The target was holo-[acyl-carrier-protein] synthase from Enterobacterales.

Target sequence: MSIIGIGTDIIEIDRIRKIFFQFGNKLAQKILSEKEWEKYIISLNKINFIAKKFAAKEAAVKALGTGINNGINFHQIEIYHDSLGKPNFCFLGNALKIFKEKRCKFAHISITDQKSYAYAIVILES

Starting minibinder sequence: GGLSMSNVKEADFDKFINAQMKVLPSKEMQEGFLKQYEELRKTPLAPKVAKYIDKLIEATKKLAAQ

Predicted structure:
């Protein structure tokens, strides 16, 4: 076993609030998968929902080590919560291709928010 | 903002940990990442990943105590 990559990200919640105020749901449409969108639409705190997903997806791209510019988009990095409420990734399309090319077997993720920031850490291991 | 490291070897853990400590200047950021490391530690982790997360927790607690 080895650690293939580690990524972290911090997103200011006020930055997301300003984007939401100016552009409505456009950021969410750009970054959320279809399944994530279904949960977002009924969410009581859309701004924190976006901030957490954005931080998690940024951290995942950083952990993969490719940046978003290699044909990965954030729709391809789907976050779901298992029956115990633990976050997991479902990688799709080109993101899945790169995950496999890097010989990753497991992705560990933690996502949270506090008053001012959303935080994510992603660890990829073989 | 945040950090990344690819192809991480065990010998590189201290370098990444030190870099992570430099991007956590406020108590809120320190507390936020500490909470995340502790939540991650509750999941099933391979021994080397667990060791790395334990080092992150220790370093972040020391930083917060300053």
């Amino acid at each position: 076993m080895s650690i293939i990559g580690i990524g972290t990200d911090i997103i200011e919640i006020d930055r997301i609030r300003k984007i939401f105020f100016q552009f409505g749901n456009k950021l969410a449409q750009k970054i959320l998968s279809e399944k994530e969108w279904e949960k977002y639409i009924i969410s009581l705190n859309k701004i924190n929902f976006i901030a957490k997903k954005f931080a998690a997806k940024e951290a995942a791209v950083k952990a993969l080590g490719t940046g978003i510019n290699n044909g990965i988009n954030f729709h391809q990095i789907e976050i779901y919560h298992d029956s115990l409420g633990k976050p997991n990734f479902c990688f799709l399309g080109n993101a899945l291709k790169i995950f496999k090319e890097k010989r990753c077997k497991f992705a560990h993720i933690s996502i949270t928010d506090q008053k001012s920031y959303a935080y994510a850490i992603v660890i990829l291991e073989s | 903002g945040g950090l990344s490291m690819s192809n991480v070897k065990e010998a590189d853990f201290d370098k990444f940990i030190n870099a992570q400590m430099k991007v956590l200047p406020s108590k809120e950021m320190q507390e936020g990442f500490l909470k995340q490391y502790e939540e991650l530690r509750k999941t099933p982790l391979a021994p080397k990943v667990a060791k790395y997360i334990d080092k992150l927790i220790e370093a972040t607690k020391k930083l917060a105590a300053q």

All structures and all effects on binding were predicted computationally, and none was measured.

## Mutant 1

Three mutations were made to the starting binder, which served as the first reference: p.Gly2Ser, p.Asn7Arg and p.Gln36Glu. The predicted outcome was a decline in binding. No reliable complex was obtained, so the new contacts were unknown. Binder Gln36, in helix 2, had lain against target Ser110, Tyr119, Ala120 and Ile121. Burying a charge there may have been costly, but that mutation was not tested alone.

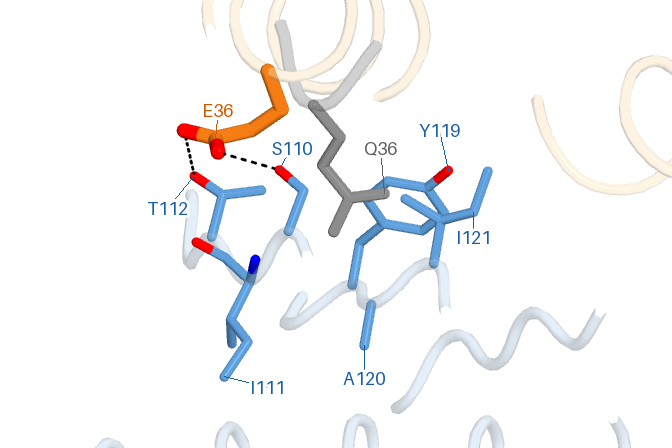
The p.Gln36Glu site, with the old side chain in gray, the new one in orange, and target residues including Ser110, Tyr119 and Ile121 in blue. The close-ups each come from a single predicted structure, whose polar contacts are dashed; the discussion ignores those that don't recur across predictions.

## Mutant 2

Modelling suggested that p.Gly2Arg, p.Tyr37Phe and p.Ala46Val together greatly loosened binding. In the reference, binder Gly2 grazed target Thr8, Asp9 and Lys62, while binder Tyr37 and Ala46 rested on target Ile121 and Met1, respectively. The mutant could not be placed with confidence, which left the loss unexplained.

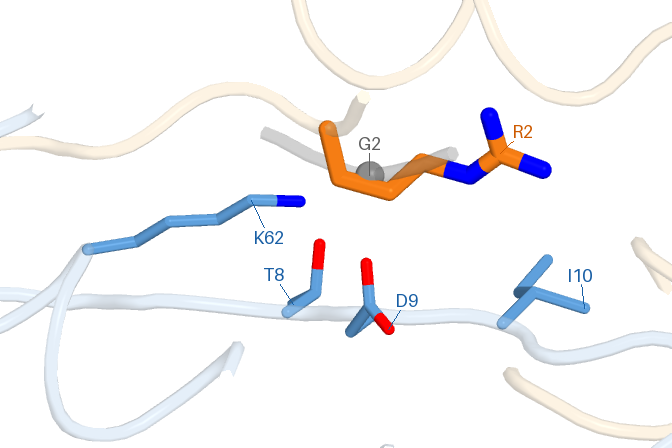
The p.Gly2Arg site with target Thr8, Asp9, Ile10 and Lys62.

## Mutant 3

Swapped into the reference, p.Glu39Pro, p.Leu40His and p.Leu45Phe severely impaired predicted binding. Both binder leucines had contacted target His108, and the mutant had no dependable binding geometry. Proline could have distorted helix 2, or packing around the target histidine could have suffered, but these possibilities were not separated.

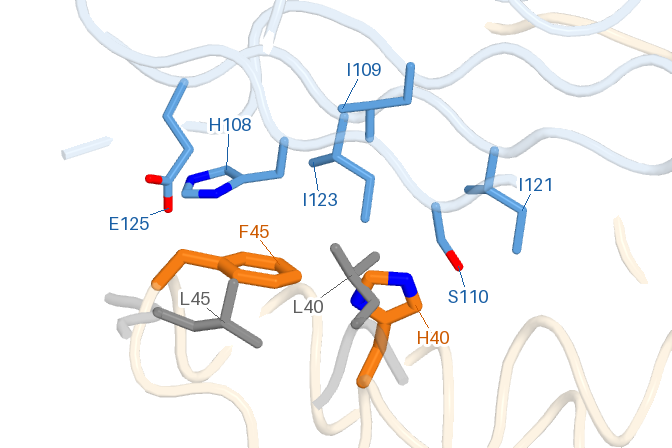
The p.Leu40His and p.Leu45Phe sites with target His108, Ser110, Ile121 and Ile123.

## Mutant 4

The p.Ser6Gln mutant showed better predicted binding and became the reference. On the binder's strand, Ser6 had only brushed the target. Gln6 hydrogen-bonded to target Lys102 and to the backbone of target Lys62 and Ala63, and lay against target Gly65. Binder Ser4 also gained a hydrogen bond to the target Lys62 backbone, although binder Phe16 lost its packing with target Ile6. The longer amide side chain probably reached polar groups too distant for serine.

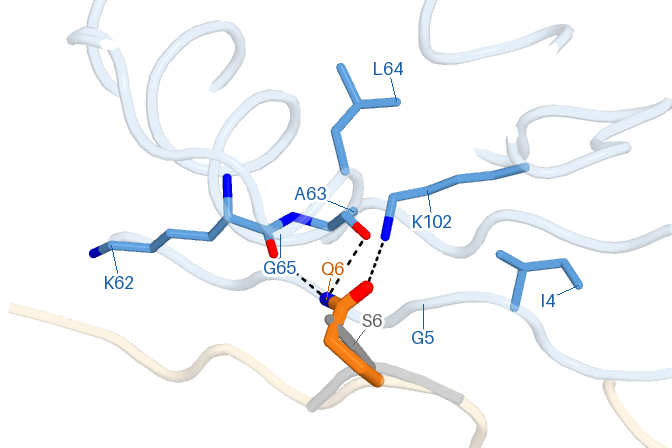
The p.Ser6Gln site with target Lys62, Ala63, Gly65 and Lys102.

## Mutant 5

With p.Gln36Leu, predicted binding improved relative to the reference, and the mutation was carried forward. Binder Gln36 had hydrogen-bonded to the backbone of target Ser110, Tyr119 and Ile121. Leucine gave up these side-chain bonds but kept its own backbone bond to target Ser110 and all the surrounding packing, adding target Ile111. Elsewhere, binder Phe16 and Leu40 gained contacts while Ser4 and Thr43 lost them. This patch of target sheet appeared to suit a nonpolar side chain, which is cheaper to remove from water than an amide.

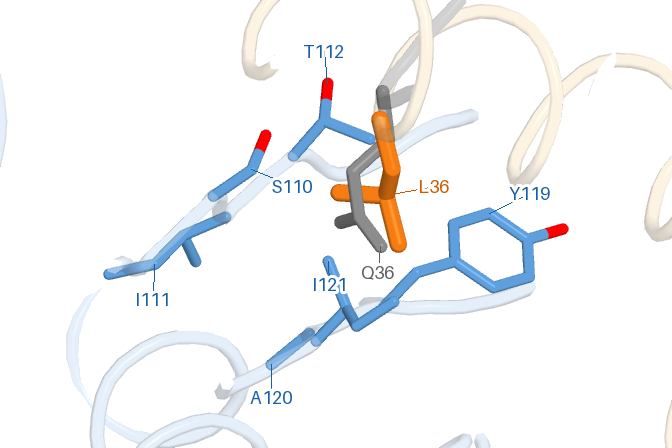
The p.Gln36Leu site with target Ser110, Ile111, Thr112, Tyr119, Ala120 and Ile121.

## Mutant 6

Once p.Gln6Phe was introduced, the design was predicted to bind about as tightly as before, and Gln6 was retained. The ring lost the hydrogen bonds to the backbone of target Lys62 and Ala63 but covered target Ala63, Leu64 and Gly65. Broader packing may have offset the missing polar contacts.

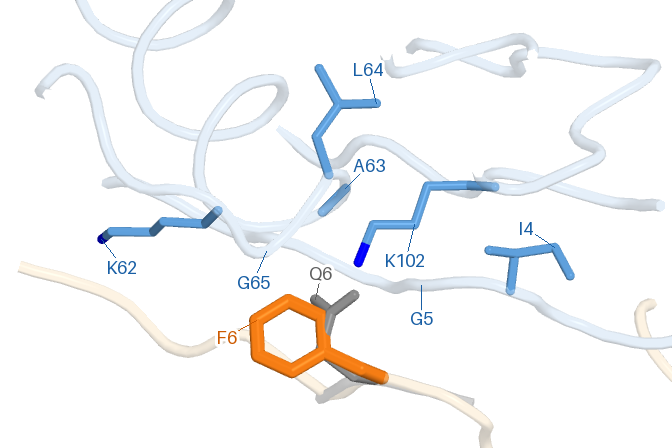
The p.Gln6Phe site with target Lys62, Ala63, Leu64 and Gly65.

## Mutant 7

The binder received p.Gly1Trp, p.Leu45Gln and p.Val49Ile, and the outcome was essentially no change in predicted binding. Binder Trp1 added packing against target Ile10, Glu12 and Tyr117, whereas binder Gln45 largely withdrew from target His108. Binder Ile49 kept target Ile3 but exchanged Ile123 for Glu125. Gains and losses may have cancelled, and none of the mutations was kept.

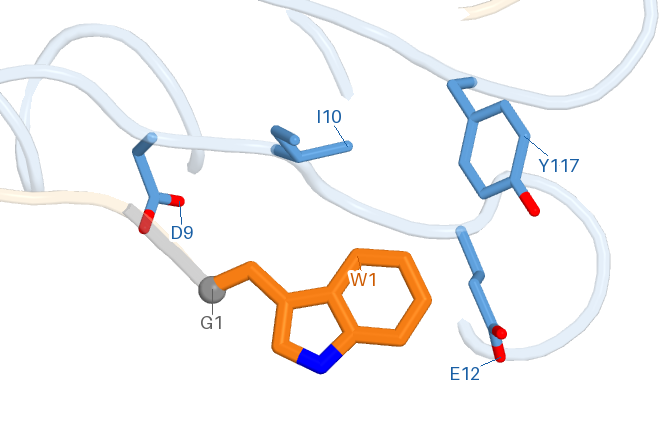
The p.Gly1Trp site with target Asp9, Ile10, Glu12 and Tyr117.

## Mutant 8

The modelled complex suggested that p.Lys48Arg did not appreciably change binding, and the reference stood. In binder helix 3, lysine had skimmed target Met1, and arginine made similarly marginal contact with target Met1, Ser2 and Ile3. This fitted a charge-preserving exchange at the edge of the interface.

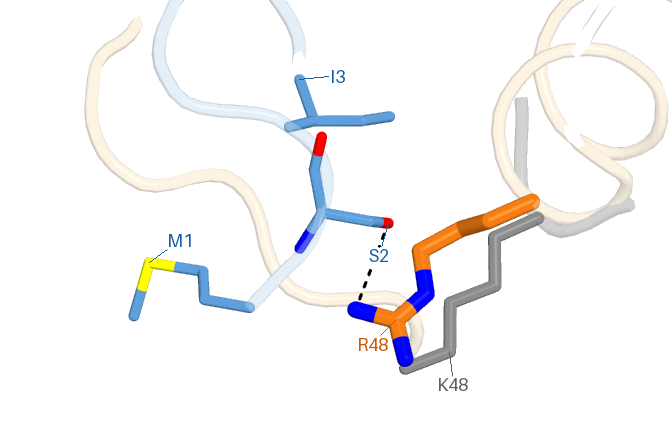
The p.Lys48Arg site with target Met1, Ser2 and Ile3.

## Mutant 9

Placed in the reference, p.Leu45Met did little to alter predicted binding and was not retained. This binder loop position lost most of its contact with target His108, while binder Leu40 gained packing against target Ile109. Either the leucine contact contributed little or the nearby gain compensated.

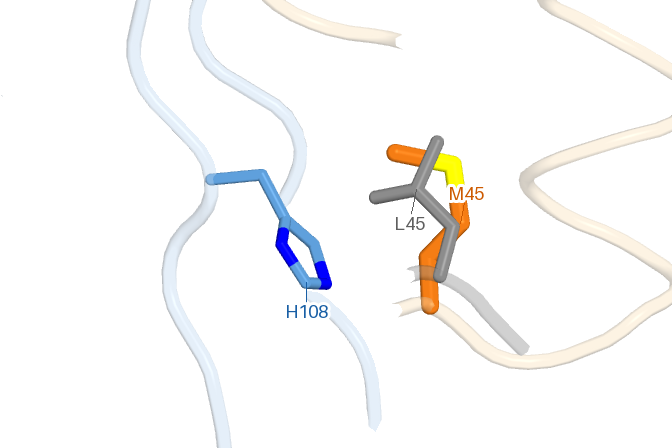
The p.Leu45Met site with target His108.

## Mutant 10

The p.Ile53Tyr mutant showed poorer predicted binding and was set aside. Both side chains met target Ile123 from binder helix 3. Elsewhere, binder Phe33 and Leu36 lost packing with target Thr8 and Ala120, respectively, although binder Gln20 and Val49 gained contacts. The bulkier tyrosine may have shifted the helices on the target sheet.

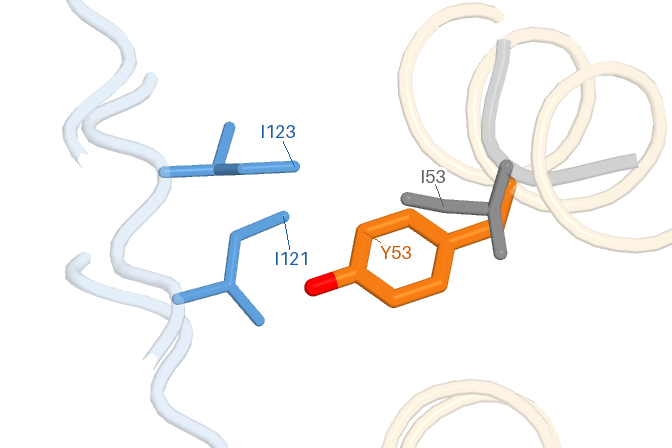
The p.Ile53Tyr site with target Ile121 and Ile123.

## Mutant 11

With p.Gly1Leu, p.Val8Phe and p.Val49Arg, predicted binding deteriorated, so the reference was kept. Binder Leu1 added packing against target Ile10, and binder Arg49 formed a salt bridge with target Glu125 and a hydrogen bond to target His108. However, binder Phe8 lost valine's backbone hydrogen bond to target Ile3 and its packing with target Ile6, and binder Leu45 no longer rested on target His108. These losses may have outweighed the gains, though no mutation was isolated.

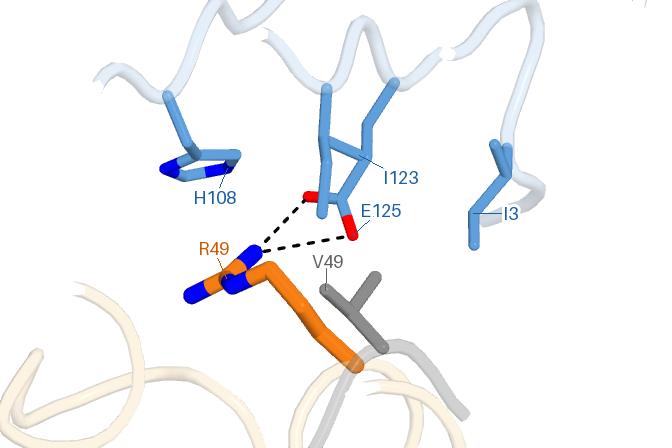
The p.Val49Arg site with target Ile3, His108, Ile123 and Glu125.

## Mutant 12

Once p.Leu3Val was introduced, the design became a far tighter predicted binder and the new reference. Binder residue 3 made the same backbone hydrogen bonds to target Thr8 as before. Binder Gln20 gained packing against that threonine, and binder Ala46 lost its packing with target Met1. These small differences did not explain so large an effect. Valine's branched side chain favors an extended backbone, so it may have stabilized the binder strand where it paired with the target.

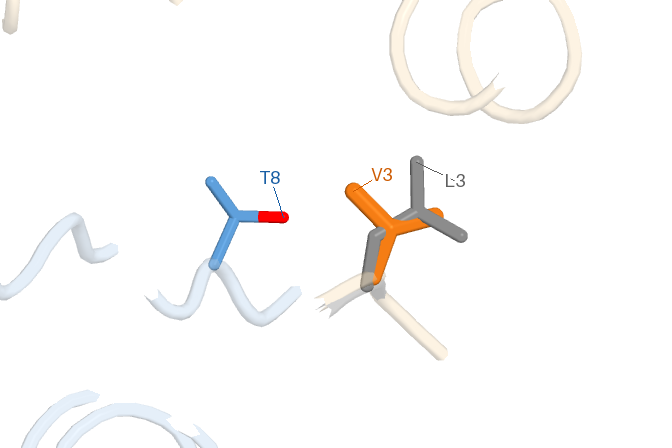
The p.Leu3Val site with target Thr8.

## Mutant 13

The p.Phe33Val mutation was made in helix 2, and the predicted outcome was about the same binding. Phenylalanine had spanned target Thr8, Ile10 and Tyr119, whereas valine kept only Tyr119, and binder Met29 lost its packing with that tyrosine. The ring's wider reach thus seemed dispensable, although Phe33 stayed in the reference.

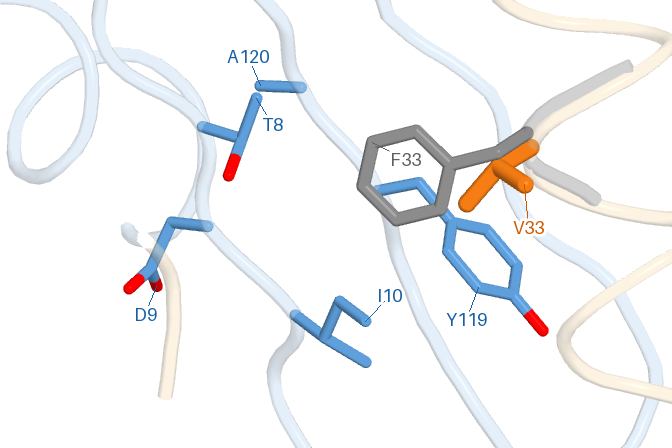
The p.Phe33Val site with target Thr8, Ile10 and Tyr119.

## Mutant 14

The model suggested that p.Pro44Glu left binding much as it was, and the reference was unchanged. Binder Pro44, in a loop, had no consistent target contact, and glutamate only grazed target His108. The position probably lay too far out to matter much.

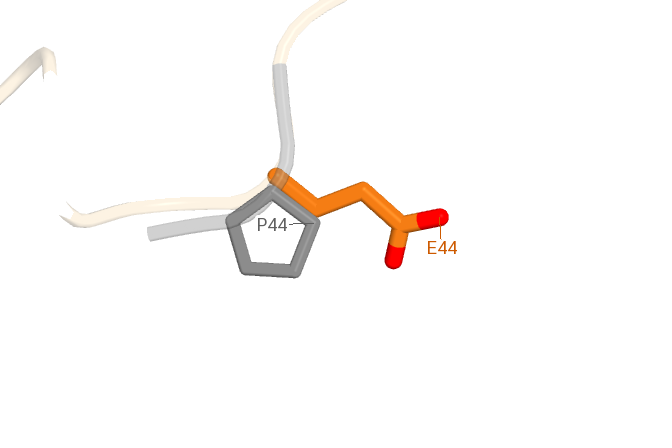
The p.Pro44Glu site, with no target residue close enough to be drawn.

## Mutant 15

Swapped into the reference, p.Gly1Asn had no clear effect on predicted binding and was not kept. Both residues made the same backbone hydrogen bond with target Ile10, an interaction that needs no particular side chain.

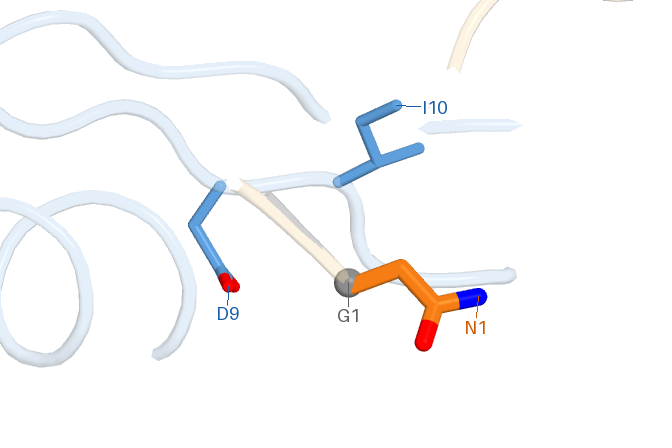
The p.Gly1Asn site with target Asp9 and Ile10.

## Mutant 16

The p.Gly2Ile mutant showed poorer predicted binding and was dropped. Like glycine, isoleucine made only glancing contacts around target Thr8, Asp9 and Lys62. Neighboring binder Gly1, however, lost its backbone hydrogen bond with target Ile10, and binder Met29 lost packing with target Tyr119. A side chain at position 2 may have disturbed the pairing at the tip of the strand.

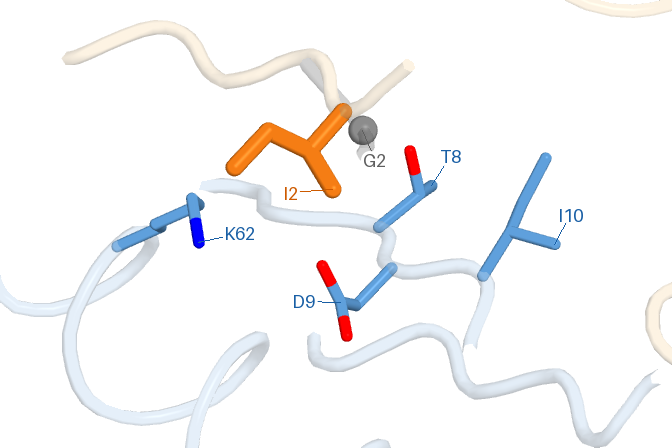
The p.Gly2Ile site with target Thr8, Asp9, Ile10 and Lys62.

## Mutant 17

For p.Gly1Arg, p.Met5Phe and p.Gln20Asn, predicted binding deteriorated relative to the reference, which was retained. Binder Arg1 and Phe5 preserved the backbone bonds to target Ile10 and Ile6, and the strand even gained contacts. In binder helix 1, the shorter Asn20 lost glutamine's hydrogen bond and packing with target Thr8. That loss was a plausible cause, but it could not be separated from the other mutations.

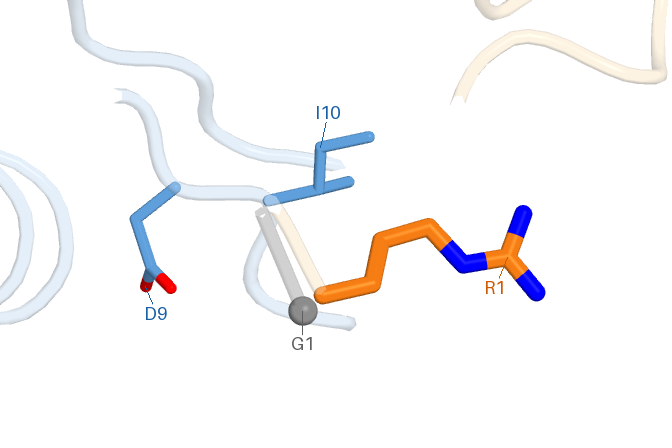
The p.Gly1Arg site with target Asp9 and Ile10.

## Mutant 18

Once p.Tyr37Val, p.Pro44Glu and p.Tyr52Phe were introduced, the design was predicted to bind more tightly, and all three were kept. Binder Tyr52 had contacted target Ile3, whereas Phe52 settled against target Ile6 and Ile123. Binder Val37 largely gave up tyrosine's contact with target Ile121, and binder Glu44 only skimmed target His108. Binder Phe13, Phe16 and Lys48 gained packing, while Met29 and Phe33 lost some.

Because p.Pro44Glu alone had been roughly neutral, the gain probably involved one or both tyrosine replacements. A ring without a hydroxyl may have better suited the target isoleucines, but neither replacement was tested separately.

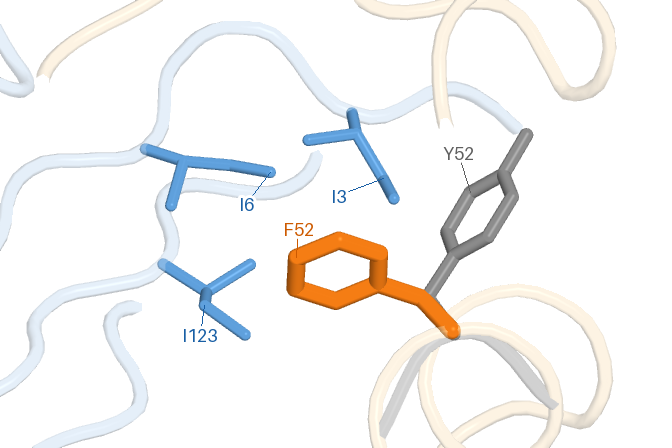
The p.Tyr52Phe site with target Ile3, Ile6 and Ile123.

## Final design

The best design carried p.Leu3Val, p.Ser6Gln, p.Gln36Leu, p.Tyr37Val, p.Pro44Glu and p.Tyr52Phe. It was predicted to bind far better than the starting design, with a confidently modelled interface.

Final sequence: GGVSMQNVKEADFDKFINAQMKVLPSKEMQEGFLKLVEELRKTELAPKVAKFIDKLIEATKKLAAQ

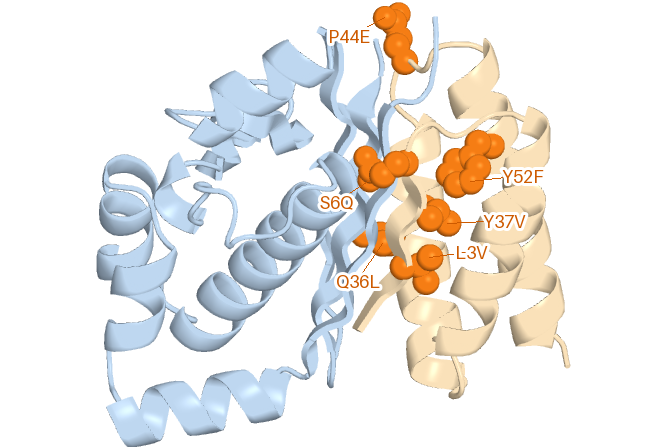
The whole final complex, with the target in pale blue, the binder in pale orange, and side chains that differ from the start as orange spheres.

## What the predictions favored

The predictions favored a binder whose first eight residues paired through backbone hydrogen bonds with the target segment from Ile3 to Ile10. Along this stretch of the binder, they preferred glycine at position 2 and strand-forming valine at 3. Position 6 needed enough reach to meet target Lys62 to Gly65, which either glutamine or phenylalanine supplied.

The binder helices did best with mostly nonpolar side chains over the target sheet. Leu36 lay on target Ser110 to Thr112 and Tyr119 to Ile121, and binder Leu40 met target His108. Binder Val49, Phe52 and Ile53, together with Val8, Phe13 and Phe16, covered target Ile3, Ile6 and Ile123. Binder Gln20 added a hydrogen bond to target Thr8, while binder positions 1, 33, 44, 45 and 48 tolerated the single substitutions tried.

The clearest mutations to avoid were isoleucine at binder position 2 and tyrosine at 53. Less certain warnings, drawn only from combined mutants, concerned a large ring at 8, a shorter side chain at 20, a negative charge at 36 and proline within helix 2.